# A strand-and-helix minibinder against a Tribolium nucleoside-triphosphatase homolog

The starting design, a 70-residue minibinder, lay with one strand and one helix against the cancer-related nucleoside-triphosphatase homolog-like protein of Tribolium castaneum. The structures and rankings here are predictions, with no measured affinities behind them.

Target sequence, possibly a single domain: MKNIILQGLPGVGKTTLTKKIANKLKDLAVDVTGFYTEELRENNYRIGFDVVTLDNKRGILARKTNAGDNSKYKVGNYSVHIEEFEKLVLPIFDNVKSIIIIDEIGKMEMFSKTFQANVERVITDKSIRVVATQHQSFNYRERGKQGQVT

Starting binder: MLRKILRGSGARAAKERLERELPGRRILSASSSVDDDGQETITIDFDAPALNEVPREIIARIAVEFLLSQ

In silico complex, binder last:
Amino acid sequence: MKNIILQGLPGVGKTTLTKKIANKLKDLAVDVTGFYTEELRENNYRIGFDVVTLDNKRGILARKTNAGDNSKYKVGNYSVHIEEFEKLVLPIFDNVKSIIIIDEIGKMEMFSKTFQANVERVITDKSIRVVATQHQSFNYRERGKQGQVT
Amino acid sequence: MLRKILRGSGARAAKERLERELPGRRILSASSSVDDDGQETITIDFDAPALNEVPREIIARIAVEFLLSQ
């Protein structure tokens, strides 16, 4: 089966490219599901990130941390809304027929161990083709986890 | 009988198309791999700070052809 991994720094157009790929697949009547990550701005300042599914459902991935926020899930100045993320994206993994778009496999999303497990499952599933994005320095796969049992 | 098969659209062929069809030093770094089960992966590493529309259209077309090949 065939997978595509898109890597690079934020702002290089990875999300735009995944949207173009999805649109071409839809134009060919190929089943495609998944989600995108979108930056949210207020007054020219980045205030967070949203997840938008290919069927246009939207939810919060992260928001800028407020003073006094003791959230367990943080990346830089952002608090990750991991339960809202899971509620929106985990059902997508149960309904993959052919091709799934995963924008992005990143630090925020990987706070969800269930998401991590689903990503590993679909990438290794021979019936599923994956188009995924990730940060250039990110490696979703650790060598020590590859089936060593004592 | 002539059968149309998407032969030569494997990960290596797609990588070579990306390198050939993209202009100059704005070309992405691309690599291809095949695992023990024959699963093919193209990894595209974006070297440029931002893509314009022309490279995205070329990349998207090649990506779709790779995904739909046998």

The binder's second strand paired with the target's first, making backbone hydrogen bonds from Glu40, Ile42, Ile44 and Phe46 to target Met1, Asn3, Ile5 and Gln7. Its second helix covered target Leu17, Ile21 and Leu25, formed salt bridges with target Lys20 and Lys24, and ended near target Ile4 and Val131.

Each candidate was made from the template, meaning the best design so far, and compared with it. Mutations were always in the binder.

## The paired strand and the helix beside it

The first candidate combined Asp45 to Asn, Ala50 to Trp and Phe66 to Tyr, and ranked about the same. Tyr66, on the helix, kept the ring's packing against target Lys2 and Ile4 and added a hydrogen bond to the target's Asn3 backbone. Asn45 and Trp50 only grazed the target. The loss of two polar contacts to target Lys2 may have offset any gain, and the starting design remained the template.

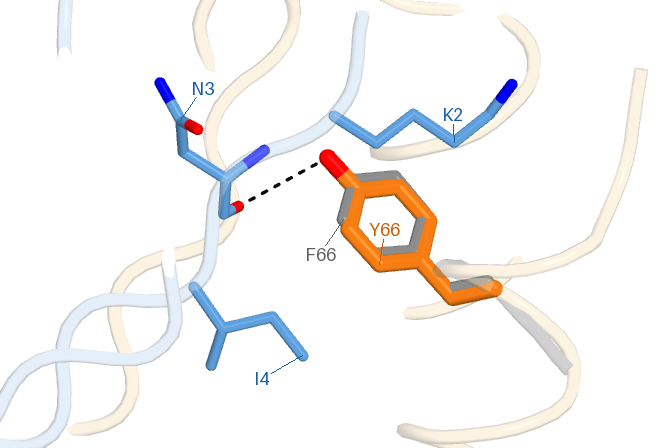
Phe66 to Tyr beside target Lys2, Asn3 and Ile4, with the old side chain gray, the new one orange and target residues blue. The close-ups each come from a single predicted structure, whose polar contacts are dashed; the description keeps to bonds found in a majority of the models.

With Arg26 to Glu and Ile42 to Val, the modelled interface improved. Loop position 26 had no lasting target contact either way. Valine, which suits strands, preserved the backbone bonds to target Asn3 and Ile5, while binder Arg56 gained packing on target Leu17. Neither mutation had an obvious claim to the credit, and both entered the template.

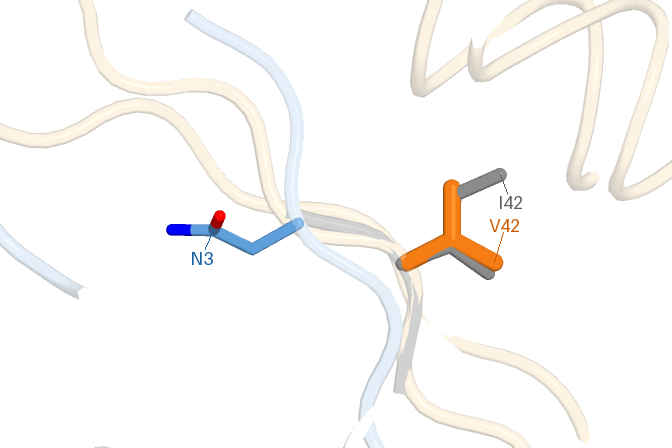
Ile42 to Val next to target Asn3.

Ala60 to Val together with Gln70 to Met ranked worse. Ala60 had nestled against target Lys20 and Lys24, whereas valine touched Lys20 and Ile21. Terminal Met70 kept its backbone bond to target Lys2. Binder Glu57 lost its salt bridge to target Lys24, and binder Leu51 its backbone bond to target Val12, suggesting that the extra bulk nudged the helix.

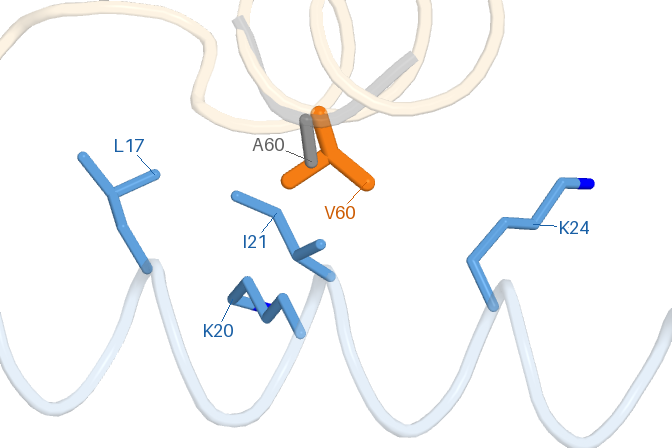
Ala60 to Val among target Leu17, Lys20, Ile21 and Lys24.

## The helix end and the flanking loops

Asp37 to Gln, Arg61 to Tyr and Leu67 to Glu gave a candidate that ranked far worse, with no reliable binding geometry. In the template, Asp37 and Arg61 had only brushed the target, but Leu67 had packed against target Ile4 and Val131. Placing a carboxylate on that hydrophobic patch was the likeliest cause, since burying a charge is costly.

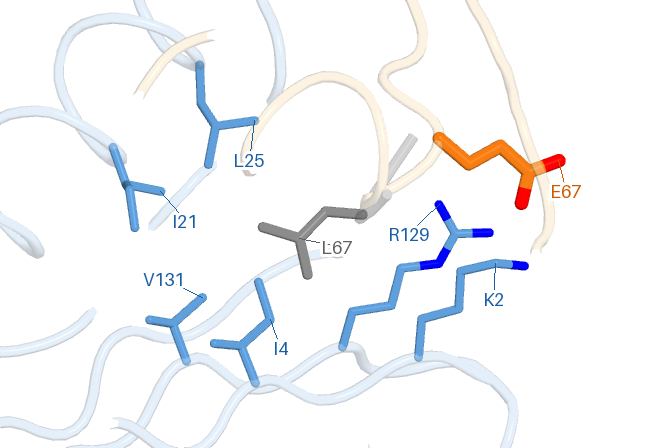
Leu67 to Glu, laid onto the template's pose, near target Ile4, Ile21, Leu25 and Val131.

The modelled interface deteriorated sharply with Asp37 to Phe and Leu67 to Asn. Again the binder could not be placed with confidence. Asparagine is uncharged, which suggested that polarity, or simply the loss of leucine's packing, was enough to cause trouble, although position 37 had changed both times.

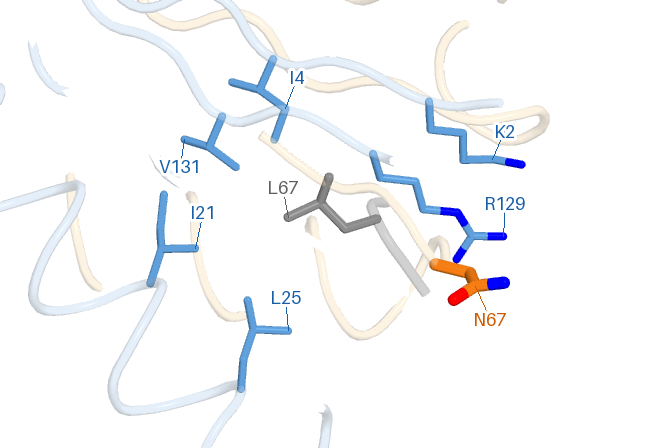
Leu67 to Asn, overlaid on the template's pose, near target Ile4, Leu25 and Val131.

A candidate carrying Leu51 to Ile and Glu57 to Asp ranked worse. Ile51, in the loop before the helix, lost the backbone bond to target Val12. The shorter Asp57 still paired with target Lys20 but no longer with Lys24. Neither loss could be singled out, and aspartate's poor helix propensity may also have counted.

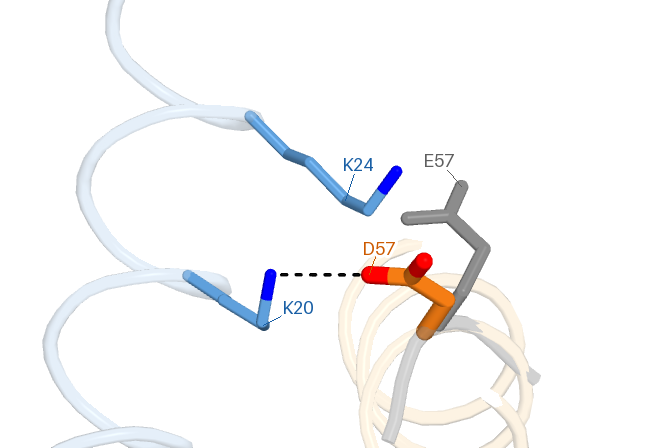
Glu57 to Asp facing target Lys20 and Lys24.

## The strand entrance and the helix face

Gln39 to Tyr plus Glu40 to Ile ranked far worse. At the start of the strand, Gln39 had hydrogen-bonded to the backbone of target Ile123. Tyrosine bonded to Thr124 instead and spread onto Thr124 and Lys126. Ile40 kept the strand pairing but gave up the packing and salt bridge with target Lys2. The larger ring may have fitted poorly despite its new contacts.

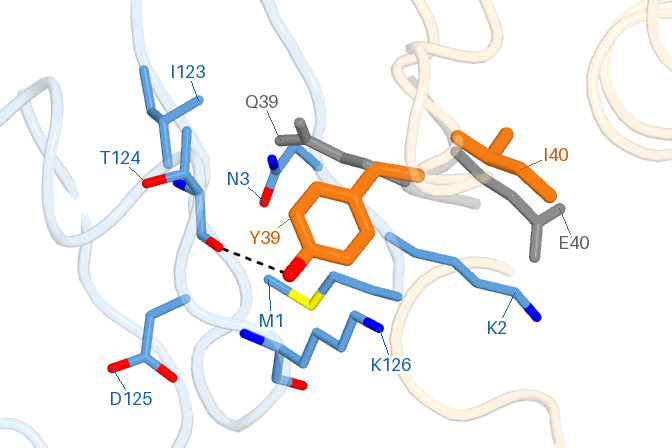
Gln39 to Tyr and Glu40 to Ile near target Met1, Lys2, Ile123, Thr124 and Lys126.

Ala60 to Leu, Ala63 to Val and Phe66 to Leu, all on the helix, made the modelled interface deteriorate greatly. Leu60 reached target Leu17 and Ile21 but left Lys24, Val63 added target Ile4, and Leu66 kept the same partners. Meanwhile, hydrogen bonds from binder Gln39, Asp45 and Leu51 disappeared. The alanines had probably allowed a close approach that larger side chains obstructed.

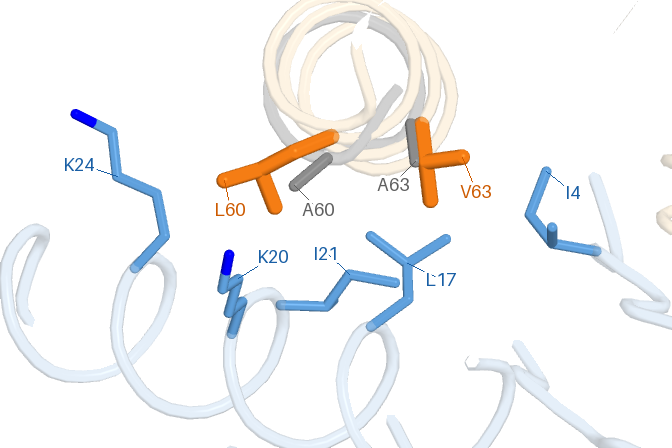
Ala60 to Leu and Ala63 to Val against target Ile4, Leu17, Lys20, Ile21 and Lys24.

Val64 to Ile, Leu67 to Glu and Leu68 to Val also ranked far worse. No dependable pose emerged. Val64 had rested on target Ile21, Lys24 and Leu25, and Leu68 on target Leu25 and Val30. Those two substitutions stayed hydrophobic, so suspicion fell mainly on Glu67, the feature shared with an earlier unplaced candidate.

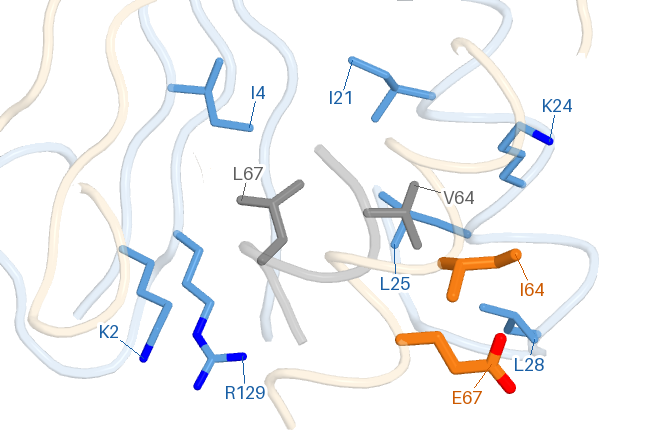
Leu67 to Glu and Val64 to Ile, superimposed on the template's pose, near target Ile4, Ile21, Lys24 and Leu25.

## The two ends of the strand

Glu40 to Asn with Leu51 to Asp left the ranking essentially unchanged, and the template stayed. Asn40 retained its backbone bonds to target Met1 and Asn3 without the Lys2 salt bridge, while Asp51 lost steady contact altogether. Binder Asp45 gained packing on target Gln7 and Gln136, perhaps compensating. Neither the salt bridge nor the loop's bond to target Val12 appeared indispensable.

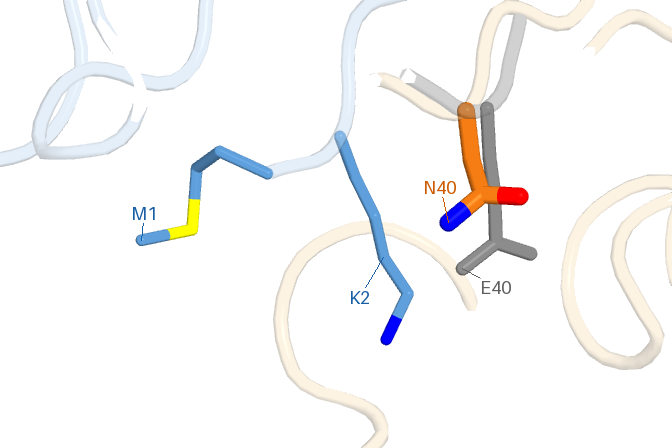
Glu40 to Asn beside target Met1 and Lys2.

After Glu40 to Ser and Ala50 to Val, the modelled interface deteriorated. Ser40 likewise kept only the backbone pairing. Val50 took over the bond to target Val12 from binder Leu51, and packing was lost between Phe46 and target Lys14 and between Arg56 and target Leu17. Since asparagine had been tolerated at 40, the rearranged loop seemed a better explanation than the missing charge.

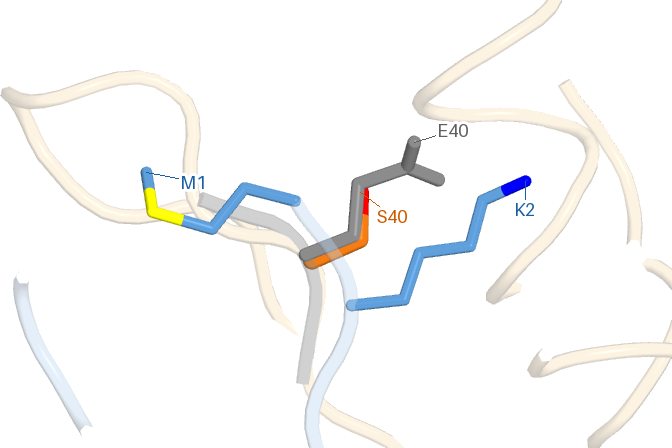
Glu40 to Ser beside target Met1 and Lys2.

Asp47 to Ile paired with Ala50 to Lys ranked better, and both were carried forward. Neither loop residue gripped the target: position 47 still made no steady contact, and 50 still skimmed target Gly11 and Val12. Binder Leu51, however, now packed on target Leu17, while Glu53 lost its salt bridge to target Lys20. The benefit may have come indirectly, through the loop's shape.

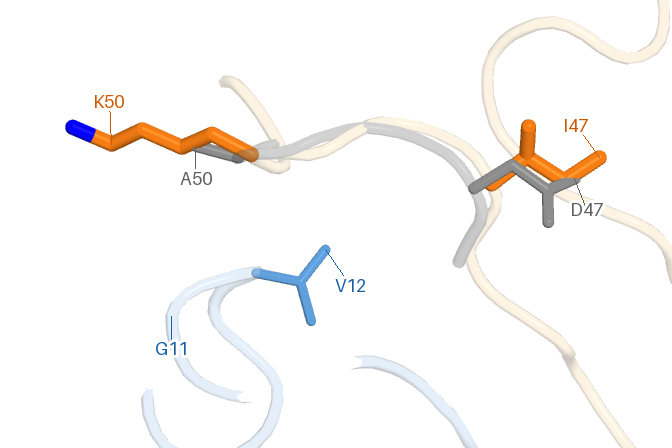
Ala50 to Lys and Asp47 to Ile near target Gly11 and Val12.

## The surface around target Leu6 and Leu17

Phe46 to Met with Ala63 to Leu ranked worse. At the strand's end, Phe46 had bridged target Leu6, Val12, Lys14 and Leu17. Flexible methionine picked up Gly13 but lost Leu6. Leu63 extended from target Ile21 to Ile4, and binder Leu51 lost both its Val12 bond and its Leu17 packing. A poorer fit at 46, crowding at 63, or both could have been responsible.

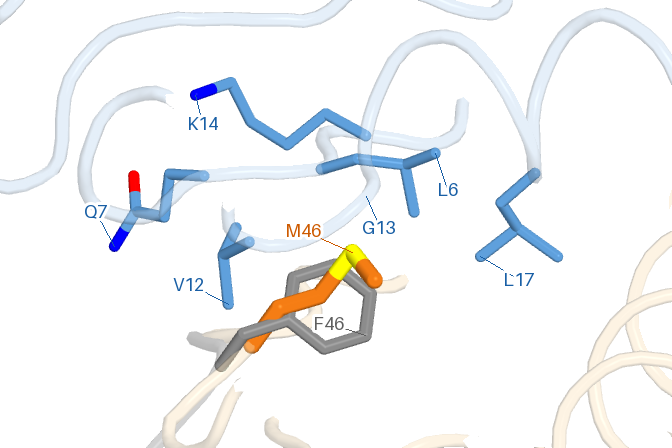
Phe46 to Met among target Leu6, Val12, Gly13, Lys14 and Leu17.

The modelled interface deteriorated badly with Phe46 to Trp, Glu57 to Trp and Ile59 to Tyr. Trp46 gained a hydrogen bond to the target's Val12 backbone but stopped packing on Leu6 and Lys14. Trp57 lost both salt bridges. Tyr59 stayed on target Leu17, from which binder Leu51 and Arg56 withdrew, so the larger rings probably crowded this site.

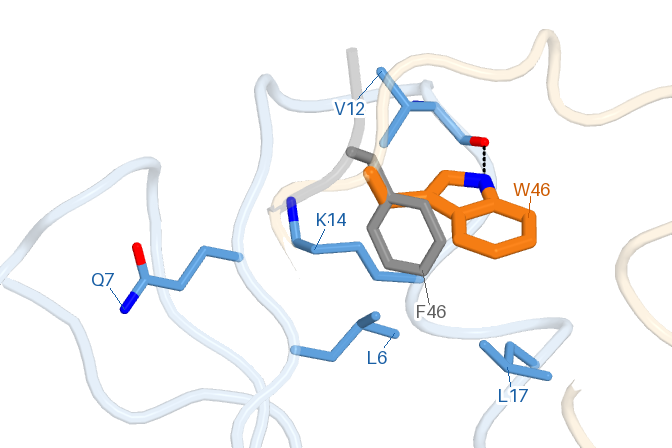
Phe46 to Trp among target Leu6, Val12, Lys14 and Leu17.

Ile44 to Val, Ile59 to Val and Phe66 to Ile produced a far worse ranking. The valines kept their partners, target Leu6 and Leu17 respectively, while Ile66 held target Ile4 but lost Lys2. The whole binder shifted, and Gln39 lost its bond to target Ile123. Shrinking three hydrophobic side chains at once plausibly left the interface underfilled.

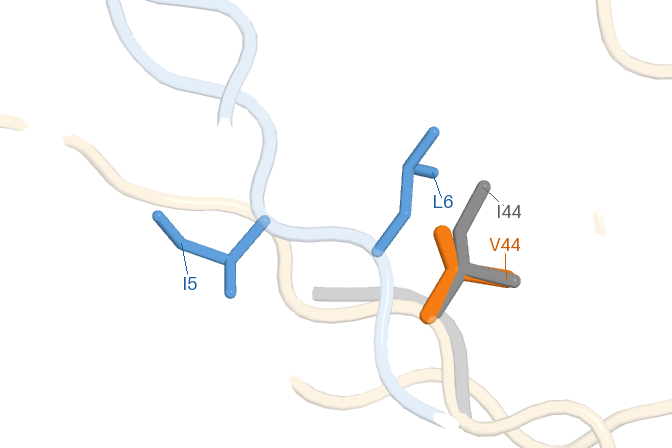
Ile44 to Val beside target Ile5 and Leu6.

The candidate with Thr43 to Ile and Arg56 to Leu ranked worse. Ile43 packed on target Ile5 and Gln7 just as threonine had. Arginine's long chain had lain across target Thr16, Leu17 and Lys20, whereas leucine missed Leu17, as did binder Leu51. Thinner coverage of that leucine may have mattered, as may the lost hydrogen bond between binder Asp45 and target Gln7.

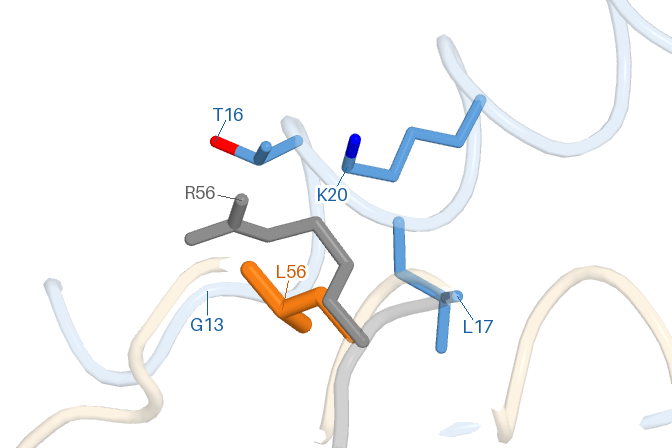
Arg56 to Leu near target Thr16, Leu17 and Lys20.

## The outer helix, the strand's middle and the contacting helix

Arg12 to Glu, Val42 to Leu and Pro49 to Ala together ranked worse. Position 12, on the binder's first helix, stayed clear of the target, and Leu42 kept the strand bonds. Ala49 only grazed target Val12, but binder Leu51 again came off target Leu17. Removing proline may have loosened the loop, and leucine favors strands less than valine does.

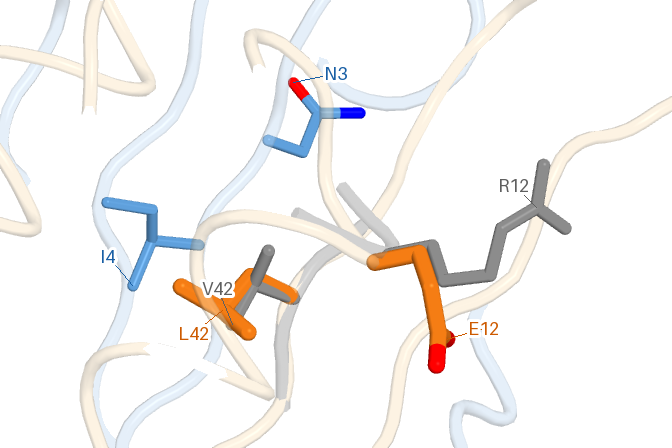
Val42 to Leu and Arg12 to Glu, with target Asn3 and Ile4.

Lys4 to Arg, Arg17 to Lys and Glu57 to Met ranked better, becoming the new template. The two first-helix swaps preserved charge and made no steady target contact. Met57 surrendered the salt bridges to target Lys20 and Lys24 and only brushed Lys20. The contacts did not explain the improvement, but those bridges were evidently dispensable here.

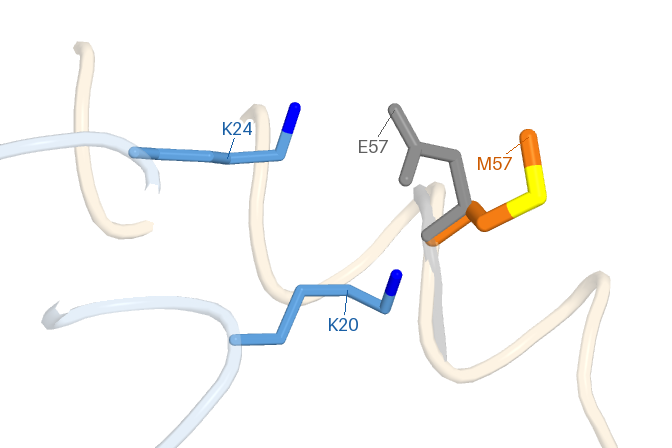
Glu57 to Met facing target Lys20 and Lys24.

With Val42 to Ala, Pro49 to Tyr and Leu67 to Ile, the candidate ranked far worse. Ala42 lost its backbone bonds to target Asn3 and Ile5, and Tyr49 remained peripheral. Ile67 kept target Ile4 and Val131 and added packing on Lys2 and Arg129. The pose shifted, bringing binder Leu2 onto target Leu6, Val12 and Lys14. Weakened strand pairing was a plausible cause, though isoleucine's branching could also have disturbed the helix.

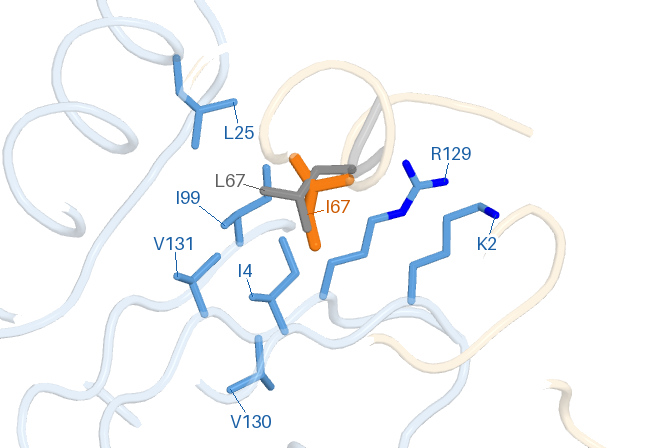
Leu67 to Ile near target Lys2, Ile4, Arg129 and Val131.

## What this target wants from a binder

The best design carried Lys4 to Arg, Arg17 to Lys, Arg26 to Glu, Ile42 to Val, Asp47 to Ile, Ala50 to Lys and Glu57 to Met. It ranked far better than the start, with a confidently predicted interface.

Final binder: MLRRILRGSGARAAKEKLERELPGREILSASSSVDDDGQETVTIDFIAPKLNEVPRMIIARIAVEFLLSQ

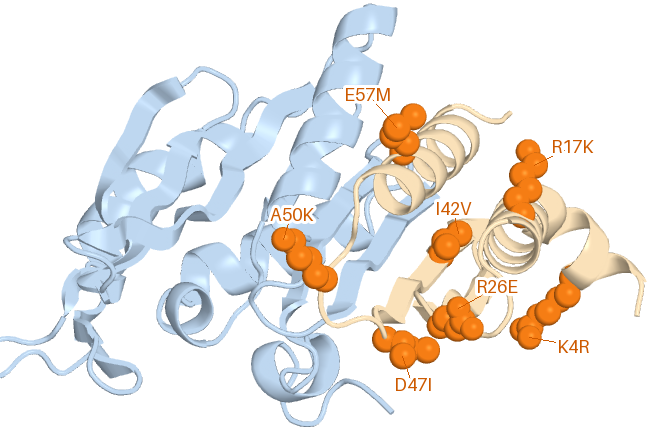
The final complex, with the target pale blue, the binder pale orange and side chains that differ from the start as orange spheres.

Because mutations came in groups, preferences at single positions remained inferences. The predictions favored a strand paired with the target's first strand through binder positions 40, 42, 44 and 46. That meant a branched residue such as valine at 42, isoleucine at 44, and phenylalanine at 46 to span target Leu6 and Leu17. Gln39 secured the strand's entrance, while Leu51, Arg56 and Ile59 covered target Leu17.

Along the helix, the predictions favored small alanines at 60 and 63, hydrophobic Val64 and Leu68, an aromatic ring at 66, and leucine at 67 against target Ile4 and Val131. Salt bridges from 40, 53 and 57 appeared optional, and the gains came with changes that added no direct contacts of their own. The things to avoid were polar residues at 67, extra bulk at 60 and 63, oversized rings around target Leu17, and trimming several hydrophobic contacts at once.